A tryptophan, ringed by other aromatic side chains, is the most distinctive residue of this site on a DUF6057 family protein from Bacteroidales. The binder is a helical minibinder of 70 residues. All structures and outcomes here are model predictions, so experiments might show something different.

Target sequence: MLNLGPELSYLCDRDSTNRMAFEYLMSNLILSNQITRFAENLGRIRNFAYPSLPRLYEEALYSYKLGVDDETFQALGFTISQETEKRFRNYYILYQHKELKKLKEQFGDTFWYYLHFLSPYGNKIIDK

Starting binder: NKAEKFKELLRSFKREFIKNPKNYSEEQAEKMIEKLFKEISKFPKEDIKDLLEAFDSLFDTIIFYFLFFN

Predicted structure:
Amino acid sequence: MLNLGPELSYLCDRDSTNRMAFEYLMSNLILSNQITRFAENLGRIRNFAYPSLPRLYEEALYSYKLGVDDETFQALGFTISQETEKRFRNYYILYQHKELKKLKEQFGDTFWYYLHFLSPYGNKIIDK
Amino acid sequence: NKAEKFKELLRSFKREFIKNPKNYSEEQAEKMIEKLFKEISKFPKEDIKDLLEAFDSLFDTIIFYFLFFN
């Protein structure tokens, strides 16, 4: 789909207060299955007045946490809520039991559902 | 302390799994998870919470790999 990462990253570097460029960058990375690059850029969120991490960002961030060692994740300085951990486990349970109707109903707006069923980049994380 | 050593074993296995996940079949991983959980259940109640936290981290790491990387 779109490989706008370098251009959007450049815009964020030029103006650290450009919230639109930041949000487009993060959405582009999530929707293109690039969670390592997403995590590498998440620190930019500290330039803005977010009251908490958006749910979709936390879902992608948890997915990153599960693919790296604890020290690497800790260095980012973010935490994952117990709710997100619980939601991932519930997603897995429904998926394993083939409860696909419930899965779509309860988790159809999640990164995990997007990755499994909707992403045009396939159902796998792209960051090698 | 036995519980602390077992917690470090869980963390070590997570590191080794992340390093080379292709060395494990899904069946091998499932059997390993079952065995580790059974061992945790033998610990005193005061130790189980910390051990389950490390186990849950390992379990989520393994299932995420087979859902999205394999």

That tryptophan is the target's W112, with F88, Y92 and H116 nearby. The binder lays helix 3 across this surface, while helix 1 reaches the target's G67, V68 and D70. Each candidate mutates the template, meaning the best design so far, and is compared with it. Mutations always refer to the binder.

Problem: What does K14->G/F59->Y/L67->F do to the starting design?

Solution: Predicted affinity is far lower, and no reliable pose emerges. Glycine cannot keep K14's salt bridge to target D70, and it tends to loosen helices. The other mutations add bulk where F59 rests on target R89 and L67 meets target F88, Y92, Y95 and H116. Any of them could be responsible.

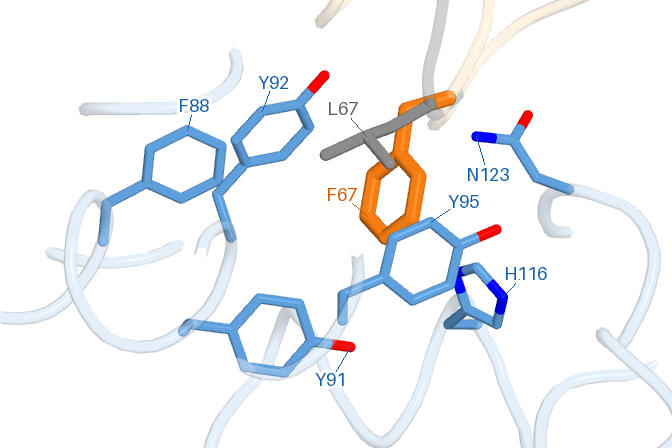
L67->F near target F88, Y92, Y95 and H116, with the old side chain gray, the new one orange and the target's residues blue. Dashes in these pictures mark polar contacts in a single prediction; the text goes by what most predictions agree on, which may be fewer bonds.

Problem: How does D60->E/T61->V/F64->A fare?

Solution: The calculation strongly disfavors it and cannot place the binder with confidence. In the template, D60 hydrogen-bonds to target Y62 and pairs with R89, a geometry that longer glutamate may miss. Alanine removes the ring lying against target S63, L66, F88 and I125. Binder T61 only grazes the target.

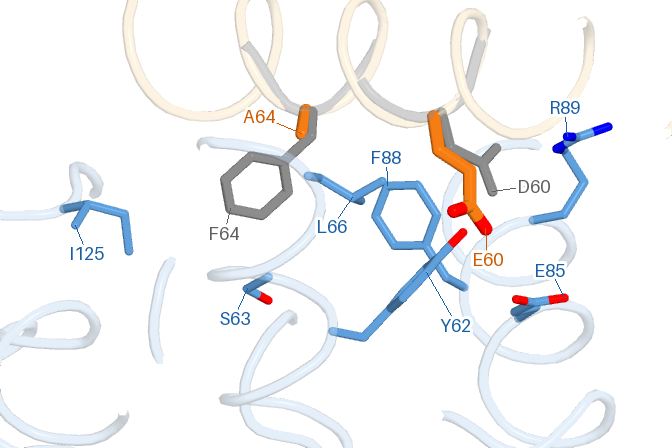
D60->E and F64->A, overlaid on the template's pose, with target Y62, L66, F88 and R89.

Problem: Is K14->R/I18->L/I63->V helpful, harmless or harmful?

Solution: It is predicted to be helpful and becomes the template. R14 keeps the salt bridge to target D70 and adds hydrogen bonds to the backbone of target K65 and V68, plausibly because arginine can donate in several directions. L18 still covers target G67 and V68, and V63 still meets F88 and Y92, although binder L67 leaves F88. Arginine is a likely contributor, but it is not tested alone.

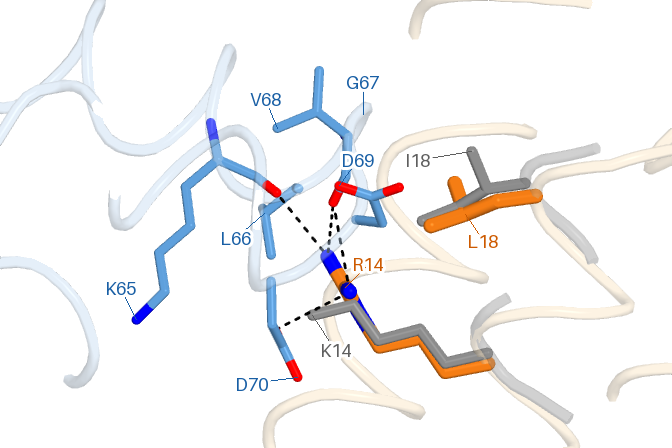
K14->R and I18->L beside target K65, G67, V68 and D70.

Problem: What follows from L9->K/R14->K/D56->L?

Solution: Predicted binding is greatly reduced. Lysine 14 retains the salt bridge to target D70 but loses the backbone hydrogen bonds, and leucine 56 touches target R89 without pairing with its charge. The binder shifts, and its L67 parts from target H116. Position 9 has no lasting target contact, though a charge there might disturb the binder's fold.

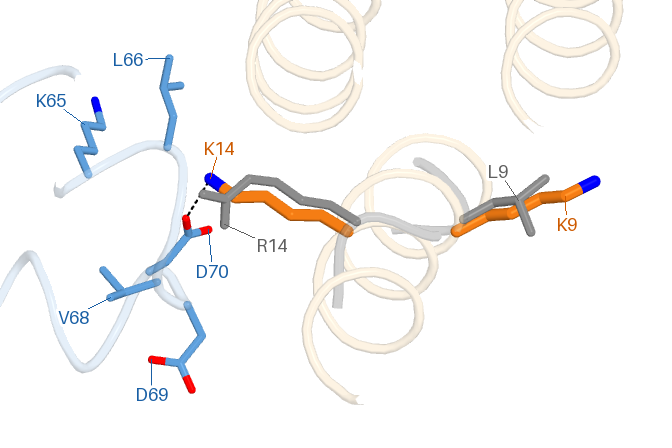
R14->K and L9->K, shown with target K65, V68 and D70.

Problem: How does the template respond to R14->I/D60->Q/F68->M?

Solution: These mutations are predicted to diminish binding sharply, leaving no dependable pose. Isoleucine cannot supply R14's polar contacts, and glutamine lacks the charge that D60 offers target R89. Flexible methionine may also fit target W112, L115 and H116 less well than a flat ring does.

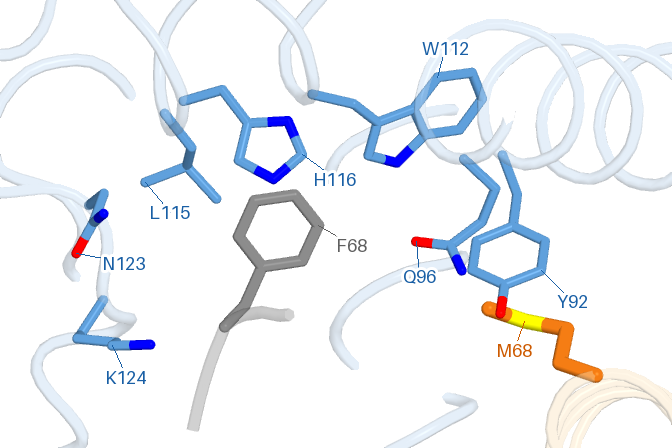
F68->M, overlaid on the template's pose, near target W112, L115 and H116.

Problem: What is the effect of L18->F/L67->A/F68->M?

Solution: Predicted affinity falls steeply, and the binder's placement is uncertain. Alanine shortens the side chain that reaches target Y92, Y95 and H116, while methionine replaces the neighboring ring, so this end of helix 3 probably loses packing. Phenylalanine 18 may be too large beside target G67 and V68.

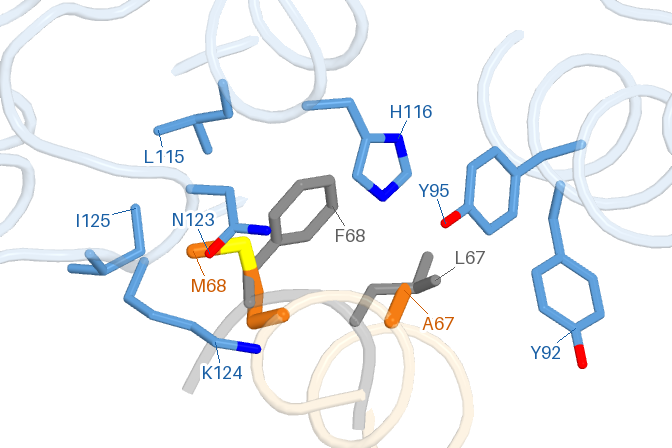
F68->M and L67->A, overlaid on the template's pose, with target Y92, Y95, L115 and H116.

Problem: Where does D56->E/D60->L/V63->I leave the design?

Solution: It is heavily disfavored by the calculation, with no trustworthy pose. Glutamate preserves the charge facing target R89, and isoleucine 63 is already present in the starting design. Suspicion therefore falls on leucine 60, which can neither hydrogen-bond to target Y62 nor form a salt bridge with R89.

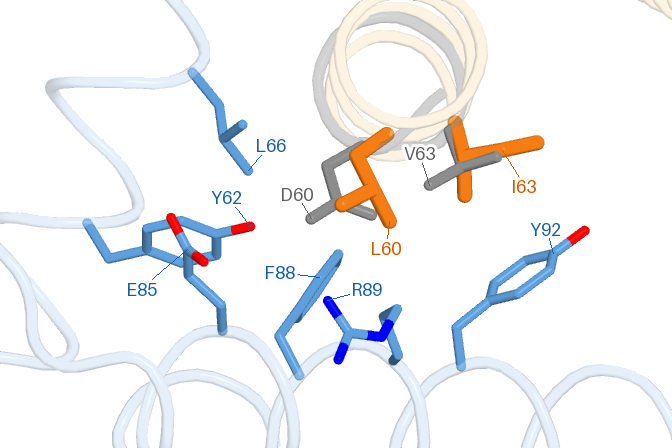
D60->L and V63->I among target Y62, F88, R89 and Y92.

Problem: How does S57->L/D60->V/F64->N compare with the template?

Solution: Predicted binding is much weaker, and the model settles on no convincing complex. Valine removes D60's carboxylate, while asparagine puts a small polar group where F64 meets the oily target residues L66, F88 and I125. Both seem poor chemical matches. Binder S57 merely brushes target L66.

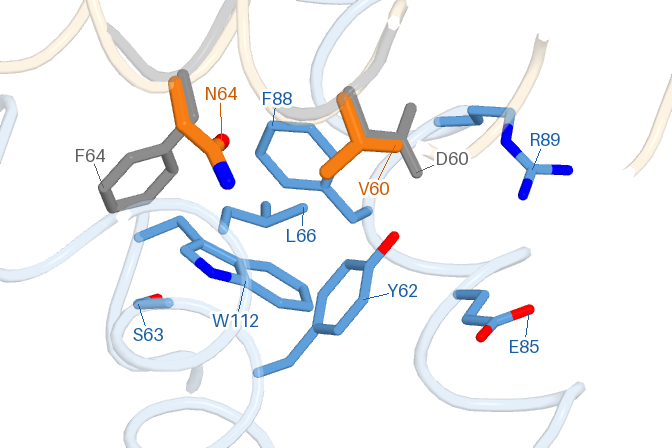
D60->V and F64->N, overlaid on the template's pose, with target Y62, L66, F88 and R89.

Problem: What happens with E53->R/D56->L/F64->Y?

Solution: The combination is predicted to be very harmful and yields no reliable pose. Tyrosine keeps the ring at 64 but adds a hydroxyl, which may be costly to bury among target L66, F88 and I125. Leucine also gives up D56's salt bridge to target R89. Binder E53 has no regular partner on the target.

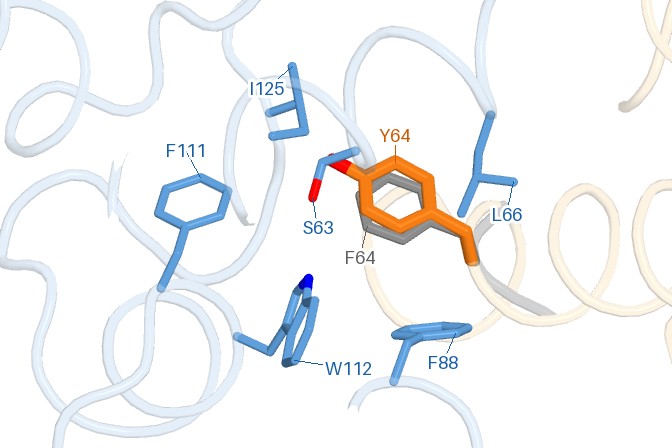
F64->Y, overlaid on the template's pose, near target S63, L66, F88 and I125.

Problem: What does the calculation make of L18->V/D56->Q/N70->D?

Solution: Predicted affinity drops a long way, and the pose is unresolved. Valine may fall short of target G67 and V68, and glutamine removes a charge facing R89. Binder N70 hydrogen-bonds to target K124, a lysine that aspartate might be expected to suit. The template's contacts do not single out a cause.

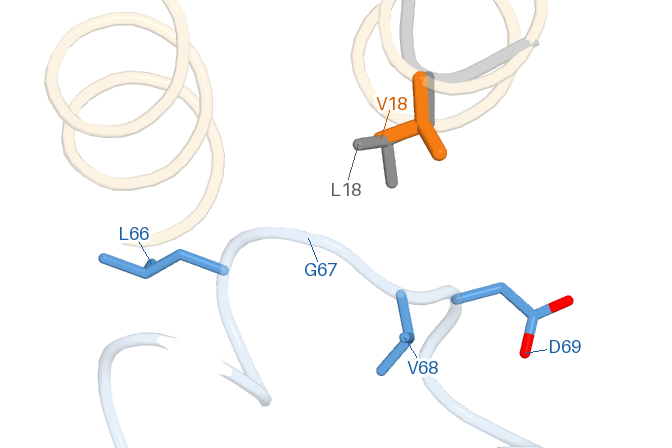
L18->V, overlaid on the template's pose, beside target G67 and V68.

Problem: Which way does K35->E/I48->K/L67->E move the prediction?

Solution: It is predicted to boost binding greatly, and this candidate is the new template. E67 hydrogen-bonds to target H116, where leucine only made nonpolar contact, and it keeps both the packing on Y92 and the backbone hydrogen bond to K124. Binder D60 now also nestles against target R89. Positions 35 and 48 make no sustained target contact but could act through the binder's fold, so the gain belongs to the set.

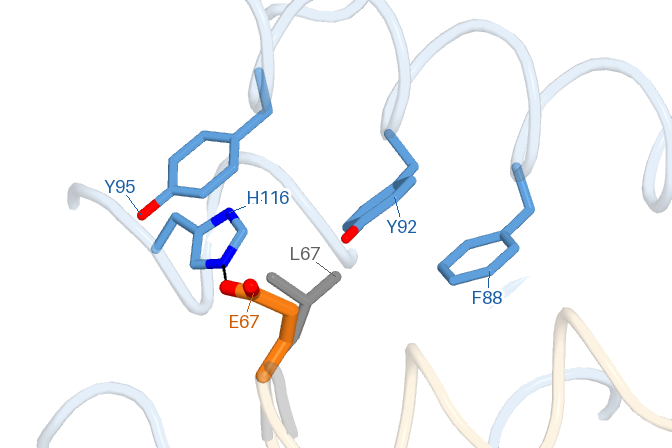
L67->E with target F88, Y92, Y95 and H116.

Problem: What comes of I40->V/F59->Q/F69->V?

Solution: Predicted binding is improved, and these mutations are carried forward. Binder F59 had been touching target Y92, and F69 target G67, I125 and K128. Now Q59 has no steady partner and V69 just skims target K124, while binder N70 gains a backbone hydrogen bond to K124. Position 40 stays off the interface. Smaller side chains may let the binder's tail settle, though the contacts explain the gain only partly.

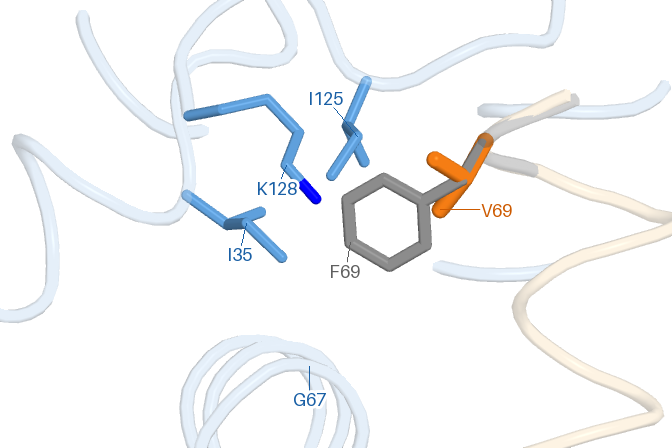
F69->V near target I35, G67, I125 and K128.

Problem: How does K5->E/A54->V/D56->Y perform?

Solution: Predicted binding is essentially unchanged, so the template stays. Tyrosine loses D56's salt bridge but still lies against target R89, as aromatic rings often do with arginine. Positions 5 and 54 have no lasting target contact. This template appears able to spare that salt bridge.

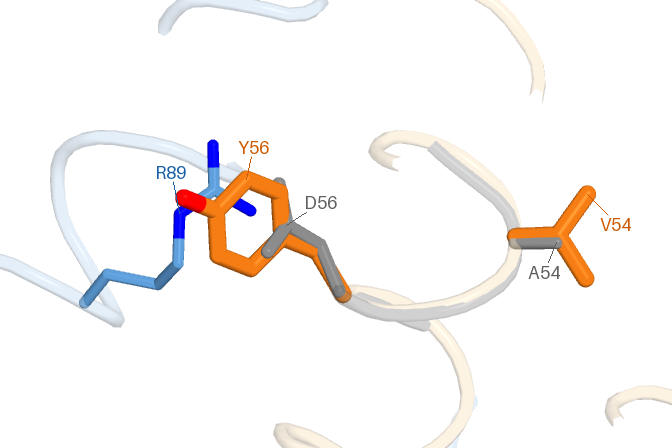
D56->Y and A54->V with target R89.

Problem: What should we expect of F13->L/N20->H/Q28->T?

Solution: It is predicted to be harmless, with no real gain, and is not adopted. None of these binder positions steadily engages the target before or after mutation, which fits the neutral result.

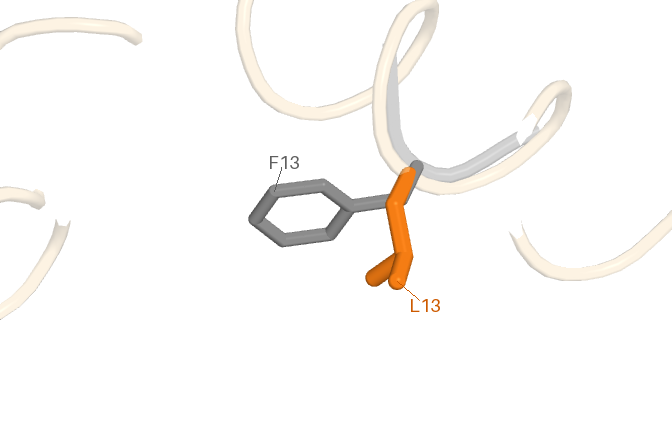
F13->L, with no target residue close enough to be drawn.

Problem: What does E16->D/K42->S/D56->Y bring?

Solution: Predicted affinity is about the same, and the template is kept. Positions 16 and 42 remain off the interface, and Y56 again rests on target R89. Seeing this with different companion mutations strengthens the inference that position 56 need not be acidic.

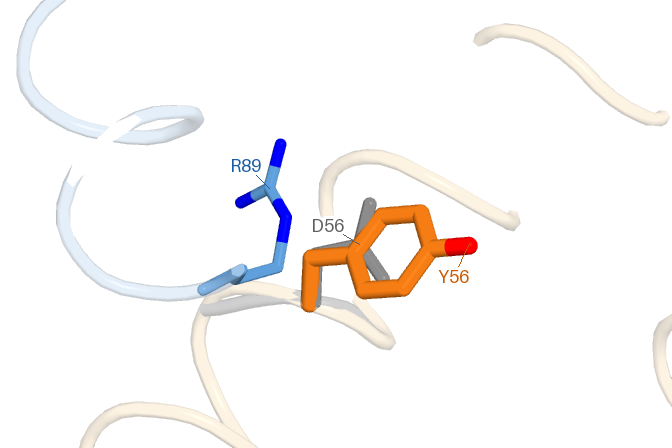
D56->Y next to target R89.

Problem: How is D60->W/F64->L/F68->Y received?

Solution: Predicted binding is severely reduced, without a credible pose. Tryptophan puts a large neutral ring where D60 binds target Y62 and R89. Leucine may underfill the space of F64, which now also reaches target I35. Tyrosine adds a hydroxyl near target W112, L115 and H116. Their separate effects cannot be untangled.

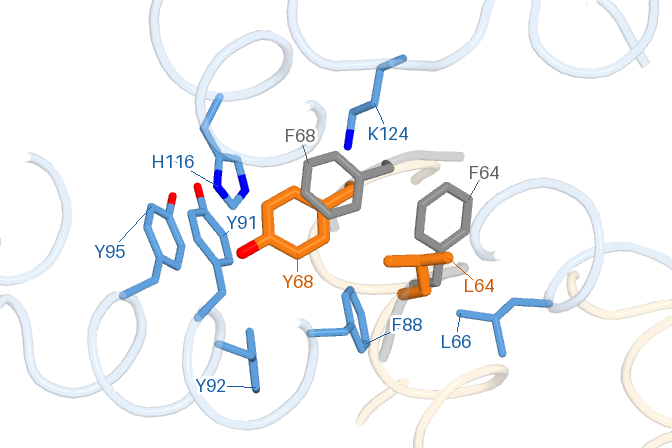
F68->Y and F64->L, overlaid on the template's pose, with target L66, F88, Y92 and H116.

Problem: What results from E53->R/D56->L/E67->L?

Solution: The calculation favors neither design, so the template stands. L67 gives up the hydrogen bond to target H116 and the contact with Y92, but packs against Y95 and H116. L56 stays on target R89, and position 53 only grazes target Q82. Glutamate 67 thus looks dispensable and may not explain the large gain that came with it. Tolerance of the other two mutations points toward F64->Y as their harmful companion earlier, although the template has since changed.

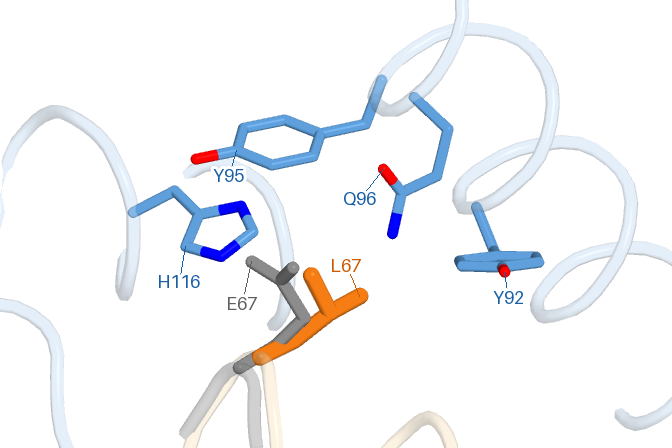
E67->L with target Y92, Y95 and H116.

The best design overall combines K14->R/I18->L/I63->V, K35->E/I48->K/L67->E and I40->V/F59->Q/F69->V. Its predicted affinity is far higher than that of the starting design, and its interface is modelled with confidence.

Final binder: NKAEKFKELLRSFRREFLKNPKNYSEEQAEKMIEELFKEVSKFPKEDKKDLLEAFDSLQDTIVFYFEFVN

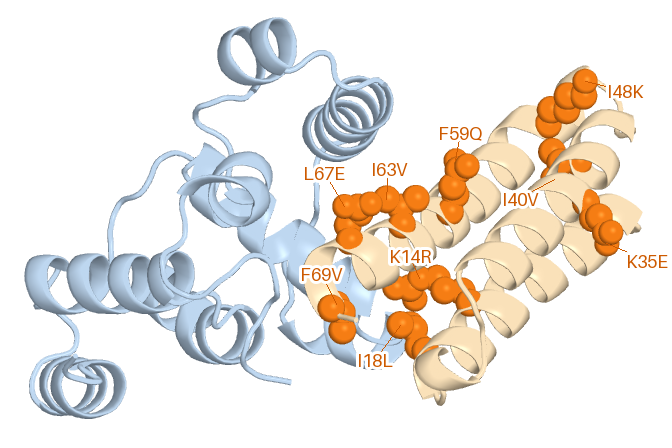
The final complex, with the target pale blue, the binder pale orange and side chains that differ from the start as orange spheres.

The predictions favor a binder whose helix 3 carries an aspartate at 60, bridging target Y62 and R89, and phenylalanines at 64 and 68, one against target L66, F88 and I125 and the other against W112, L115 and H116. Every candidate that alters these positions is strongly disfavored, though always with other mutations present. On helix 1, the preference is for arginine at 14, reaching target D70 and the nearby backbone, and a medium aliphatic residue such as leucine at 18.

Elsewhere the calculation allows more freedom. Valine at binder position 63 suits target F88 and Y92, position 67 accepts glutamate or leucine, and position 56 accepts aspartate, tyrosine or leucine in the final background. The rings at 59 and 69 can go. The changes to avoid, as far as these combined mutations show, are removing or lengthening the acid at 60, shrinking the rings at 64 and 68 or making them polar, and giving up the arginine at 14.